Interviewer: The target is a DNA-binding XRE family transcriptional regulator from Rhodobacterales, possibly one domain of it: MRPDIILTPSDLAHVLKRRRKEFGVRQEELAGLFALSRFTVIAAESGEGDPKLSTVLKLVEALGLRLVAIPNVVADRLVLPDPPPPPPDHVDVDDADWEIGEGPQ

The starting nanobody, numbered sequentially along its chain, is: QVQLVESGGGLVQAGGSLRLSCAASGSVFSINVLGWYRQAPGKQRELVAAITSRGSRNYADSVKGRFTLSRDNAKNTVYLQMNSLKPEDTAVYYCNVLPYRSYWGQGTQVTVSS

Designer: All structures and outcomes here come from computational prediction, without experimental confirmation.

Interviewer: What does S56T+N58G+S102G do?

Designer: It comes out ahead in the prediction and becomes the baseline. The starting nanobody has no reliable placement, but this one does. In CDR2, T56 hydrogen-bonds to target E61 and G58 brushes target L33 and F34, while G102 in CDR3 grazes target P87. This step cannot divide the credit among them.

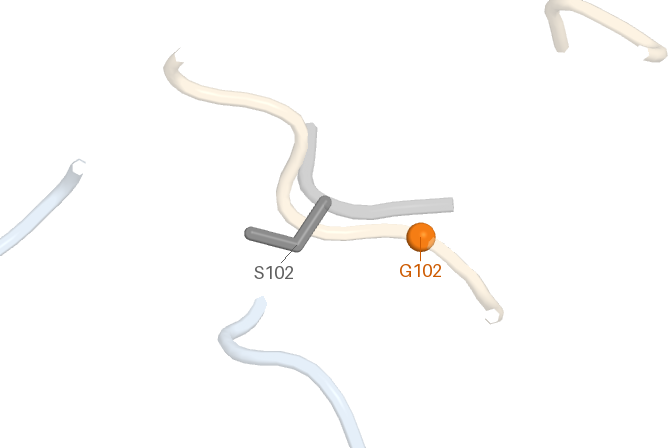
S102G, with no target residue near enough to draw; close-ups show old side chains in gray, new ones in orange and target residues in blue. In every panel, a dashed line is a polar contact in that particular model; some don't hold up in repeat predictions, and the text doesn't count them.

Interviewer: What about R54F+T56V+L98F?

Designer: That is predicted to be severely damaging, leaving no dependable pose. In the baseline, R54 forms a salt bridge with target E61, T56 hydrogen-bonds to it, and L98 in CDR3 rests against target F23. Neither phenylalanine nor valine can supply those polar bonds, a plausible cause, though the bulkier F98 may contribute.

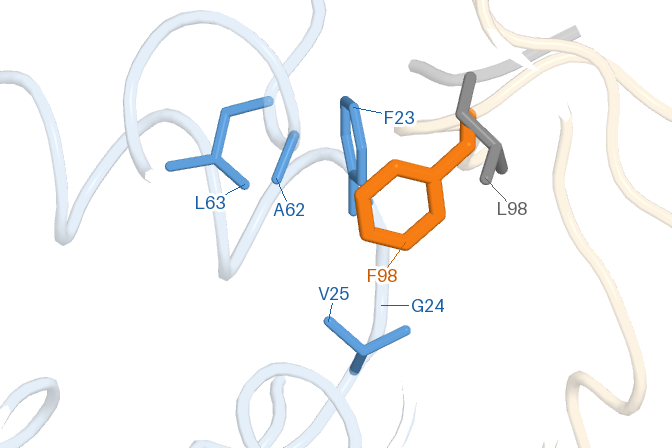
L98F laid onto the baseline pose, near target F23, V25, A62 and L63.

Interviewer: And A50L+T52V, in CDR2?

Designer: It falls behind in the prediction, with the placement now uncertain. A50 lightly touches target L33 and F34, so leucine may crowd them. T52 sits against target F34 and E61 and hydrogen-bonds to the latter; valine has a similar shape but lacks the hydroxyl.

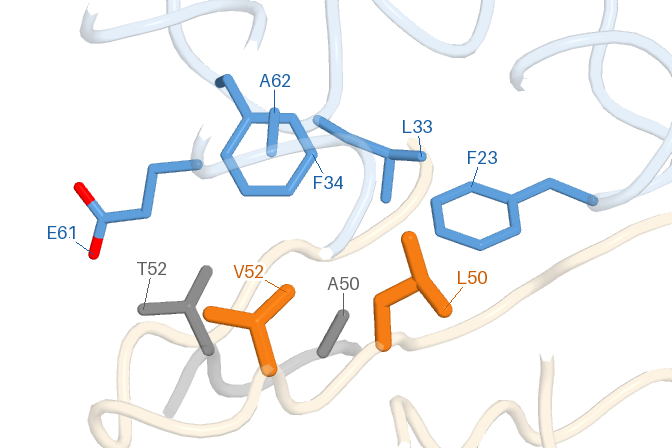
A50L+T52V beside target L33, F34 and E61.

Interviewer: How does Y100S fare in CDR3?

Designer: It is predicted to be advantageous, so we carry it forward. Y100 only skims target P87, and serine makes no consistent contact, so the contacts don't explain the gain.

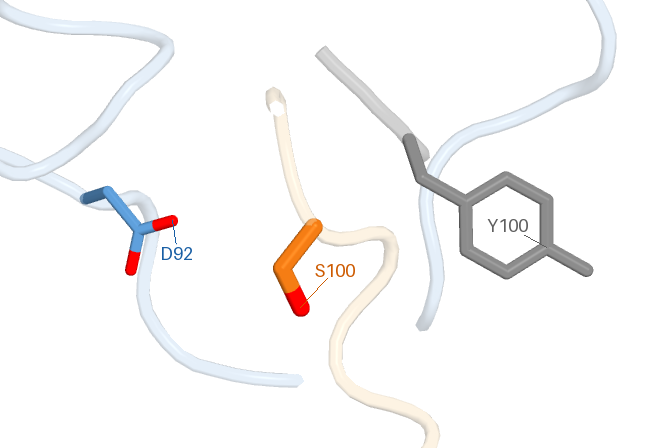
Y100S near target D92.

Interviewer: What happens with T52S+Y59D+L98F?

Designer: The prediction puts it far behind, without a credible pose. Serine keeps T52's hydroxyl but drops a methyl that may help it fit against target F34. Y59 in CDR2 bonds to target L33 backbone to backbone, which aspartate could in principle preserve. F98 enlarges the side chain meeting target F23. Any could be responsible.

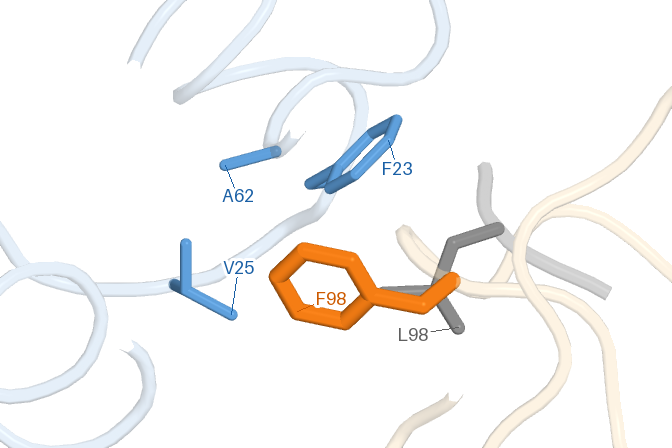
L98F overlaid on the baseline pose, with target F23, V25 and A62.

Interviewer: And R57A alone?

Designer: It is predicted to be tolerated, with about the same result, and the baseline stays. Arginine and alanine both just brush target F34, suggesting that this CDR2 side chain contributes little.

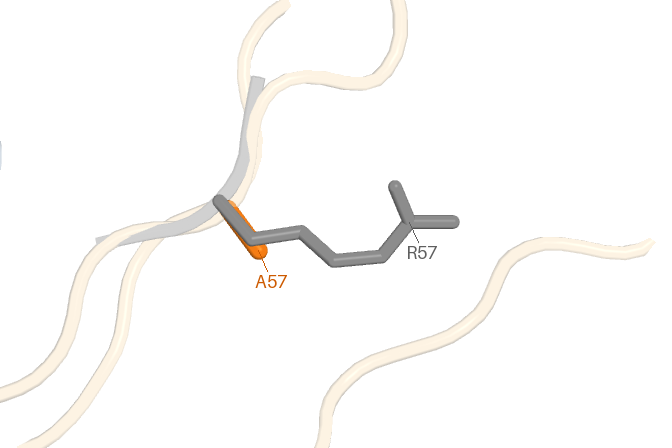
R57A, with the old binder laid onto the new pose and no target residue near enough to draw.

Interviewer: What about R54H+P99W+R101W?

Designer: Heavy damage is predicted, and no trustworthy pose remains. Histidine is shorter than arginine and mostly uncharged, a poor substitute in the salt bridge to target E61. In CDR3, P99 nestles against target R19, E22 and F23, while R101 grazes target P84 and P87. Tryptophans may be too bulky there.

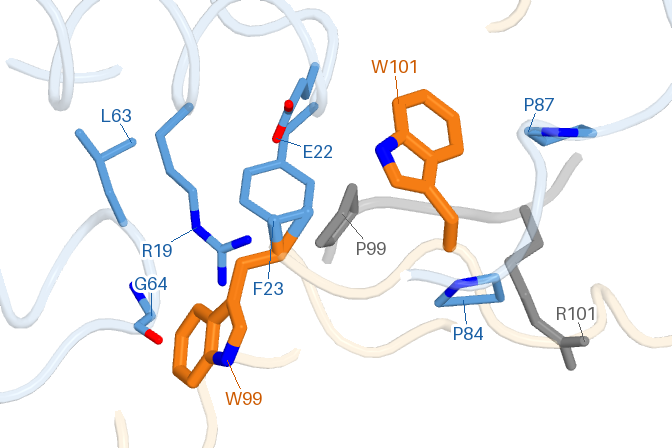
P99W+R101W with target R19, E22, F23, P84 and P87.

Interviewer: How does R54L+S100K turn out?

Designer: It comes out far behind in the prediction. L54 still lies against target E61 but cannot pair with its charge. K100 gains a hydrogen bond to target F23's backbone, where serine had no lasting contact. I suspect the lost salt bridge, but neither change is isolated.

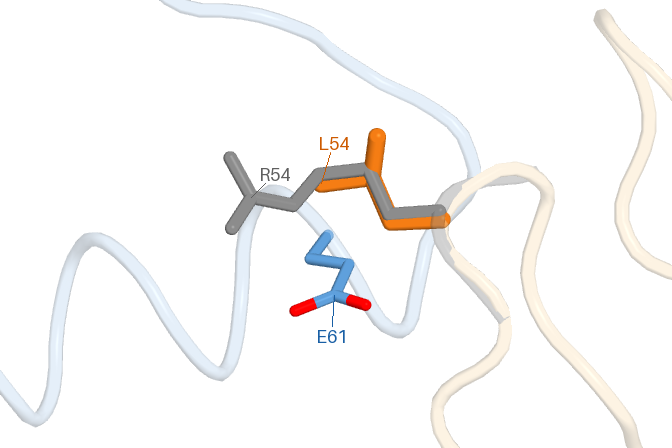
R54L beside target E61.

Interviewer: And T52L+T56S+G58D?

Designer: This is predicted to be very damaging, with no convincing placement. Both threonines touch target F34 and hydrogen-bond to target E61. L52 loses the hydroxyl, S56 loses the methyl, and D58 brings a charge to where glycine skims the hydrophobic target residues L33 and F34.

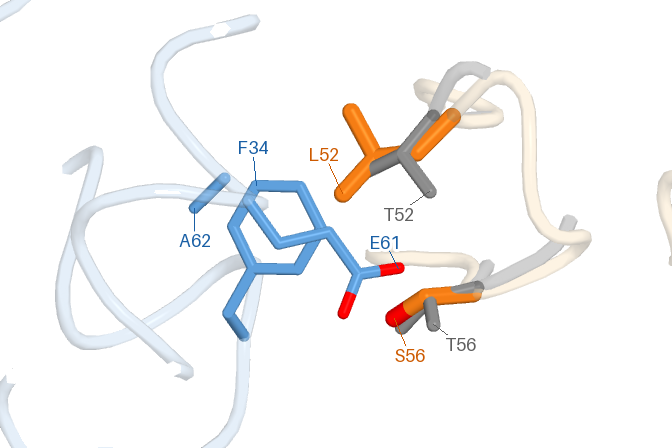
T52L+T56S laid onto the baseline pose, with target F34, E61 and A62.

Interviewer: What does L34V+Y59S do?

Designer: It comes out about level in the prediction and isn't kept. Binder position 34, in CDR1, has no steady contact either way. The pose moves, yet S59 retains the backbone hydrogen bond to target L33, which evidently doesn't need the tyrosine ring.

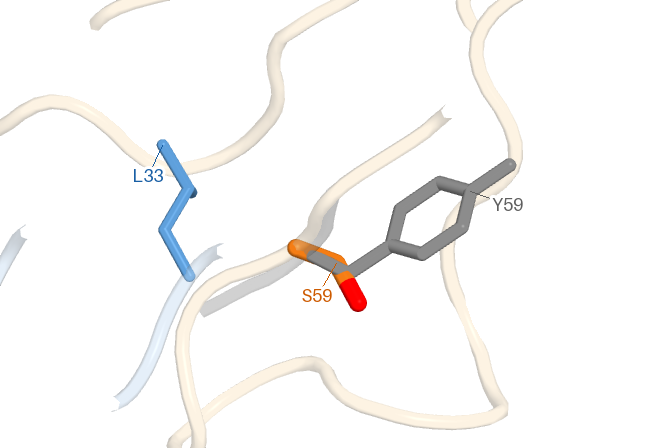
Y59S beside target L33.

Interviewer: What about S30H+T56R?

Designer: The pair is predicted to be damaging. In CDR1, H30 loses serine's faint contact with target R66. R56 lies along target F34, K58 and E61 and hydrogen-bonds to F34's backbone, but threonine's bond to E61 is gone. The wider contact may not make up for that.

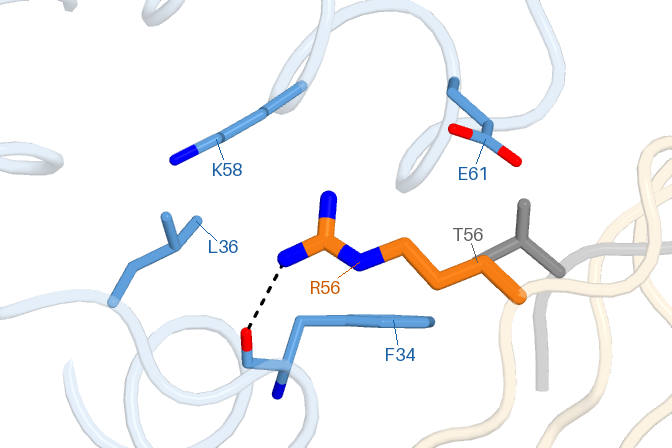
T56R among target F34, K58 and E61.

Interviewer: And G58N, restoring the starting residue?

Designer: On its own it drops far behind in the prediction, and the pose becomes unreliable. Glycine passes close to target L33 and F34, so I infer that a side chain crowds them or the backbone needs glycine's flexibility. That suggests N58G matters to the earlier gain.

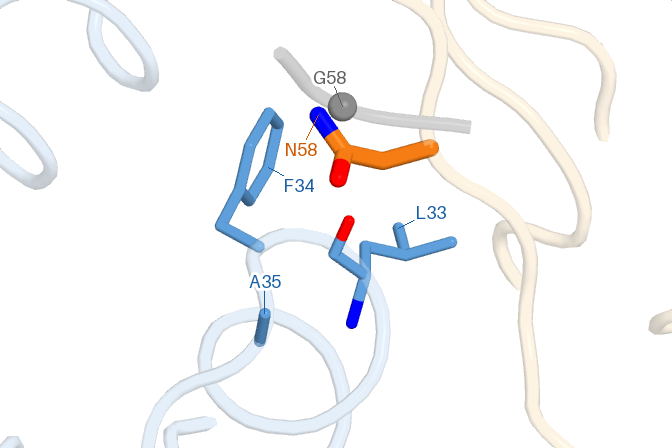
G58N near target L33, F34 and A35.

Interviewer: How does L98V fare?

Designer: It is predicted to be strongly damaging. Valine still meets target F23, but the pose shifts. Leucine's reach and shape probably suit that aromatic ring in a way that hydrophobicity alone cannot match.

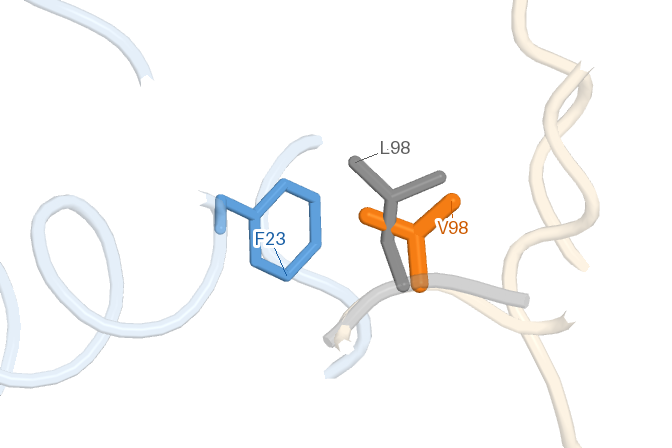
L98V against target F23.

Interviewer: What happens with T56L+P99Q+G102Y?

Designer: The prediction places it behind, despite new contacts. L56 spreads over target F34, K58, E61 and A62 but gives up the E61 hydrogen bond. Q99 keeps target F23 and hydrogen-bonds to target R19, losing target E22. Y102 leans on target P86 and P87. As the pose moves, binder R101 bonds to F23's backbone and binder T52 leaves F34. The additions may cost the original fit.

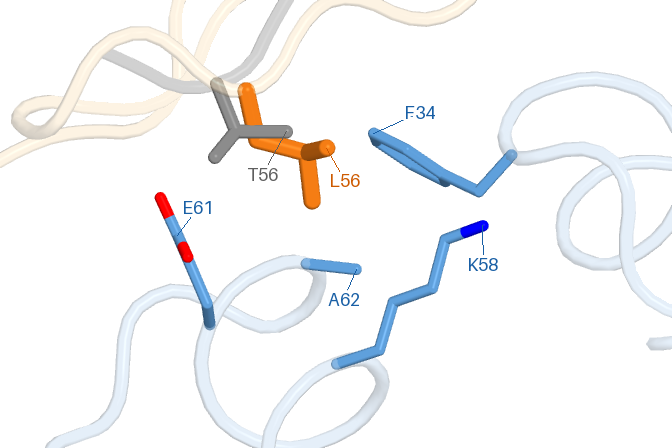
T56L with target F34, K58, E61 and A62.

Interviewer: And T52V+L98K?

Designer: Severe damage is predicted, with no reliable pose. V52 cannot offer threonine's hydrogen bond to target E61, and K98 puts a charge where leucine covers target F23. Both look like chemical mismatches.

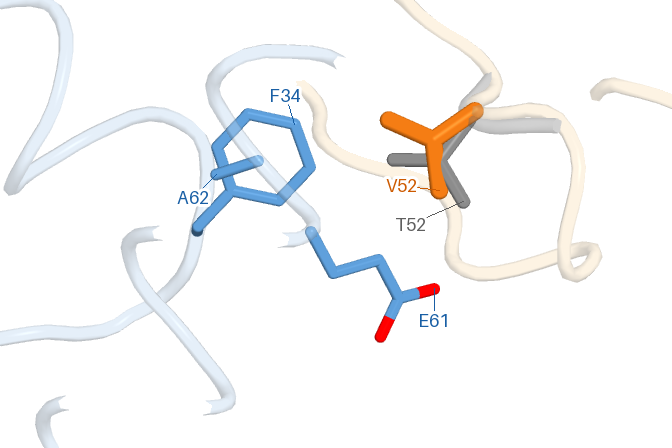
T52V overlaid on the baseline pose, near target F34, E61 and A62.

Interviewer: What about R57A+Y59S?

Designer: Together they come out ahead in the prediction and join the baseline. The pose shifts, A57 loses arginine's light touch on target F34, and S59 only brushes target G32 and L33, without the backbone bond. R57A alone and Y59S with L34V are both neutral, so the gain may depend on this pairing. These contacts don't account for it.

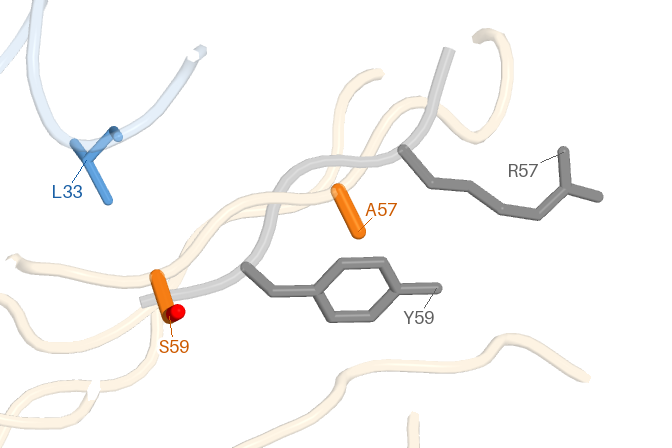
R57A+Y59S near target L33.

Interviewer: How does L98M+G102R turn out?

Designer: It is predicted to be damaging. M98 keeps the contact with target F23, and R102 presses on target P87, which glycine only grazes. But the pose moves, and binder framework residue L47 loses target L33. Either change could be disturbing the fit.

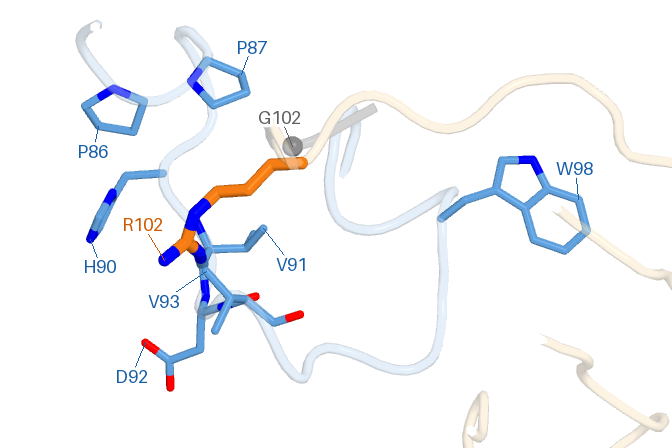
G102R with nearby target residues including P86, P87 and D92.

Interviewer: And P99M?

Designer: It lands far behind in the prediction. Proline touches target R19, E22 and F23; methionine keeps only F23, in a shifted pose. Proline's compact ring probably fits this helical surface and steadies CDR3.

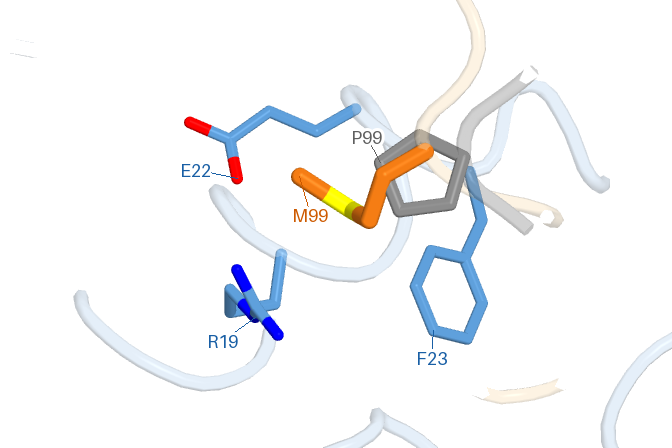
P99M beside target R19, E22 and F23.

Interviewer: Which design is best overall?

Designer: The one carrying S56T+R57A+N58G+Y59S+Y100S+S102G. It comes out far ahead of the start in the prediction, with moderate confidence in its interface: QVQLVESGGGLVQAGGSLRLSCAASGSVFSINVLGWYRQAPGKQRELVAAITSRGTAGSADSVKGRFTLSRDNAKNTVYLQMNSLKPEDTAVYYCNVLPSRGYWGQGTQVTVSS

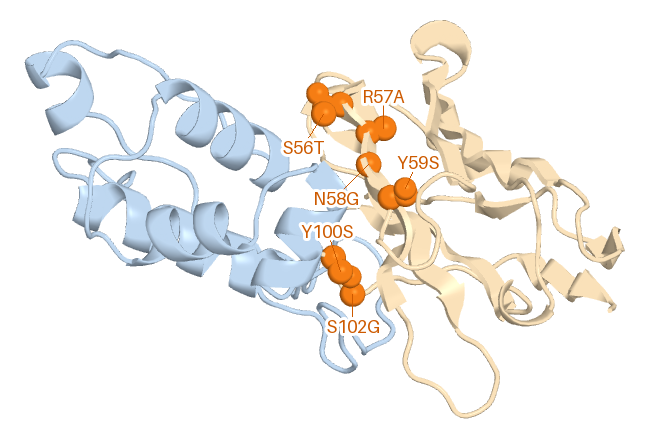
The final complex, with the target pale blue, the binder pale orange and side chains that differ from the start as orange spheres.

Interviewer: What does this target want from a binder?

Designer: The predictions favor compact, well-fitted hydrophobic contacts around target F23, supplied by binder V33, L98 and P99, with the proline also meeting target R19 and E22. At target E61 they favor hydrogen-bonding threonines at binder 52 and 56, with T52 also against target F34. Binder R54 lies against E61 too, though without a salt bridge in the final model. The evidence for these three CDR2 residues comes only from combined changes.

From the framework, L47 rests on target L33 and K64 hydrogen-bonds to target G32's backbone. The predictions also favor glycine at binder 58, serine at 100, and small residues at 57 and 59 together. They argue against giving 58 a side chain, replacing L98 or P99, or trading the polar partners of E61 for broader hydrophobic contact.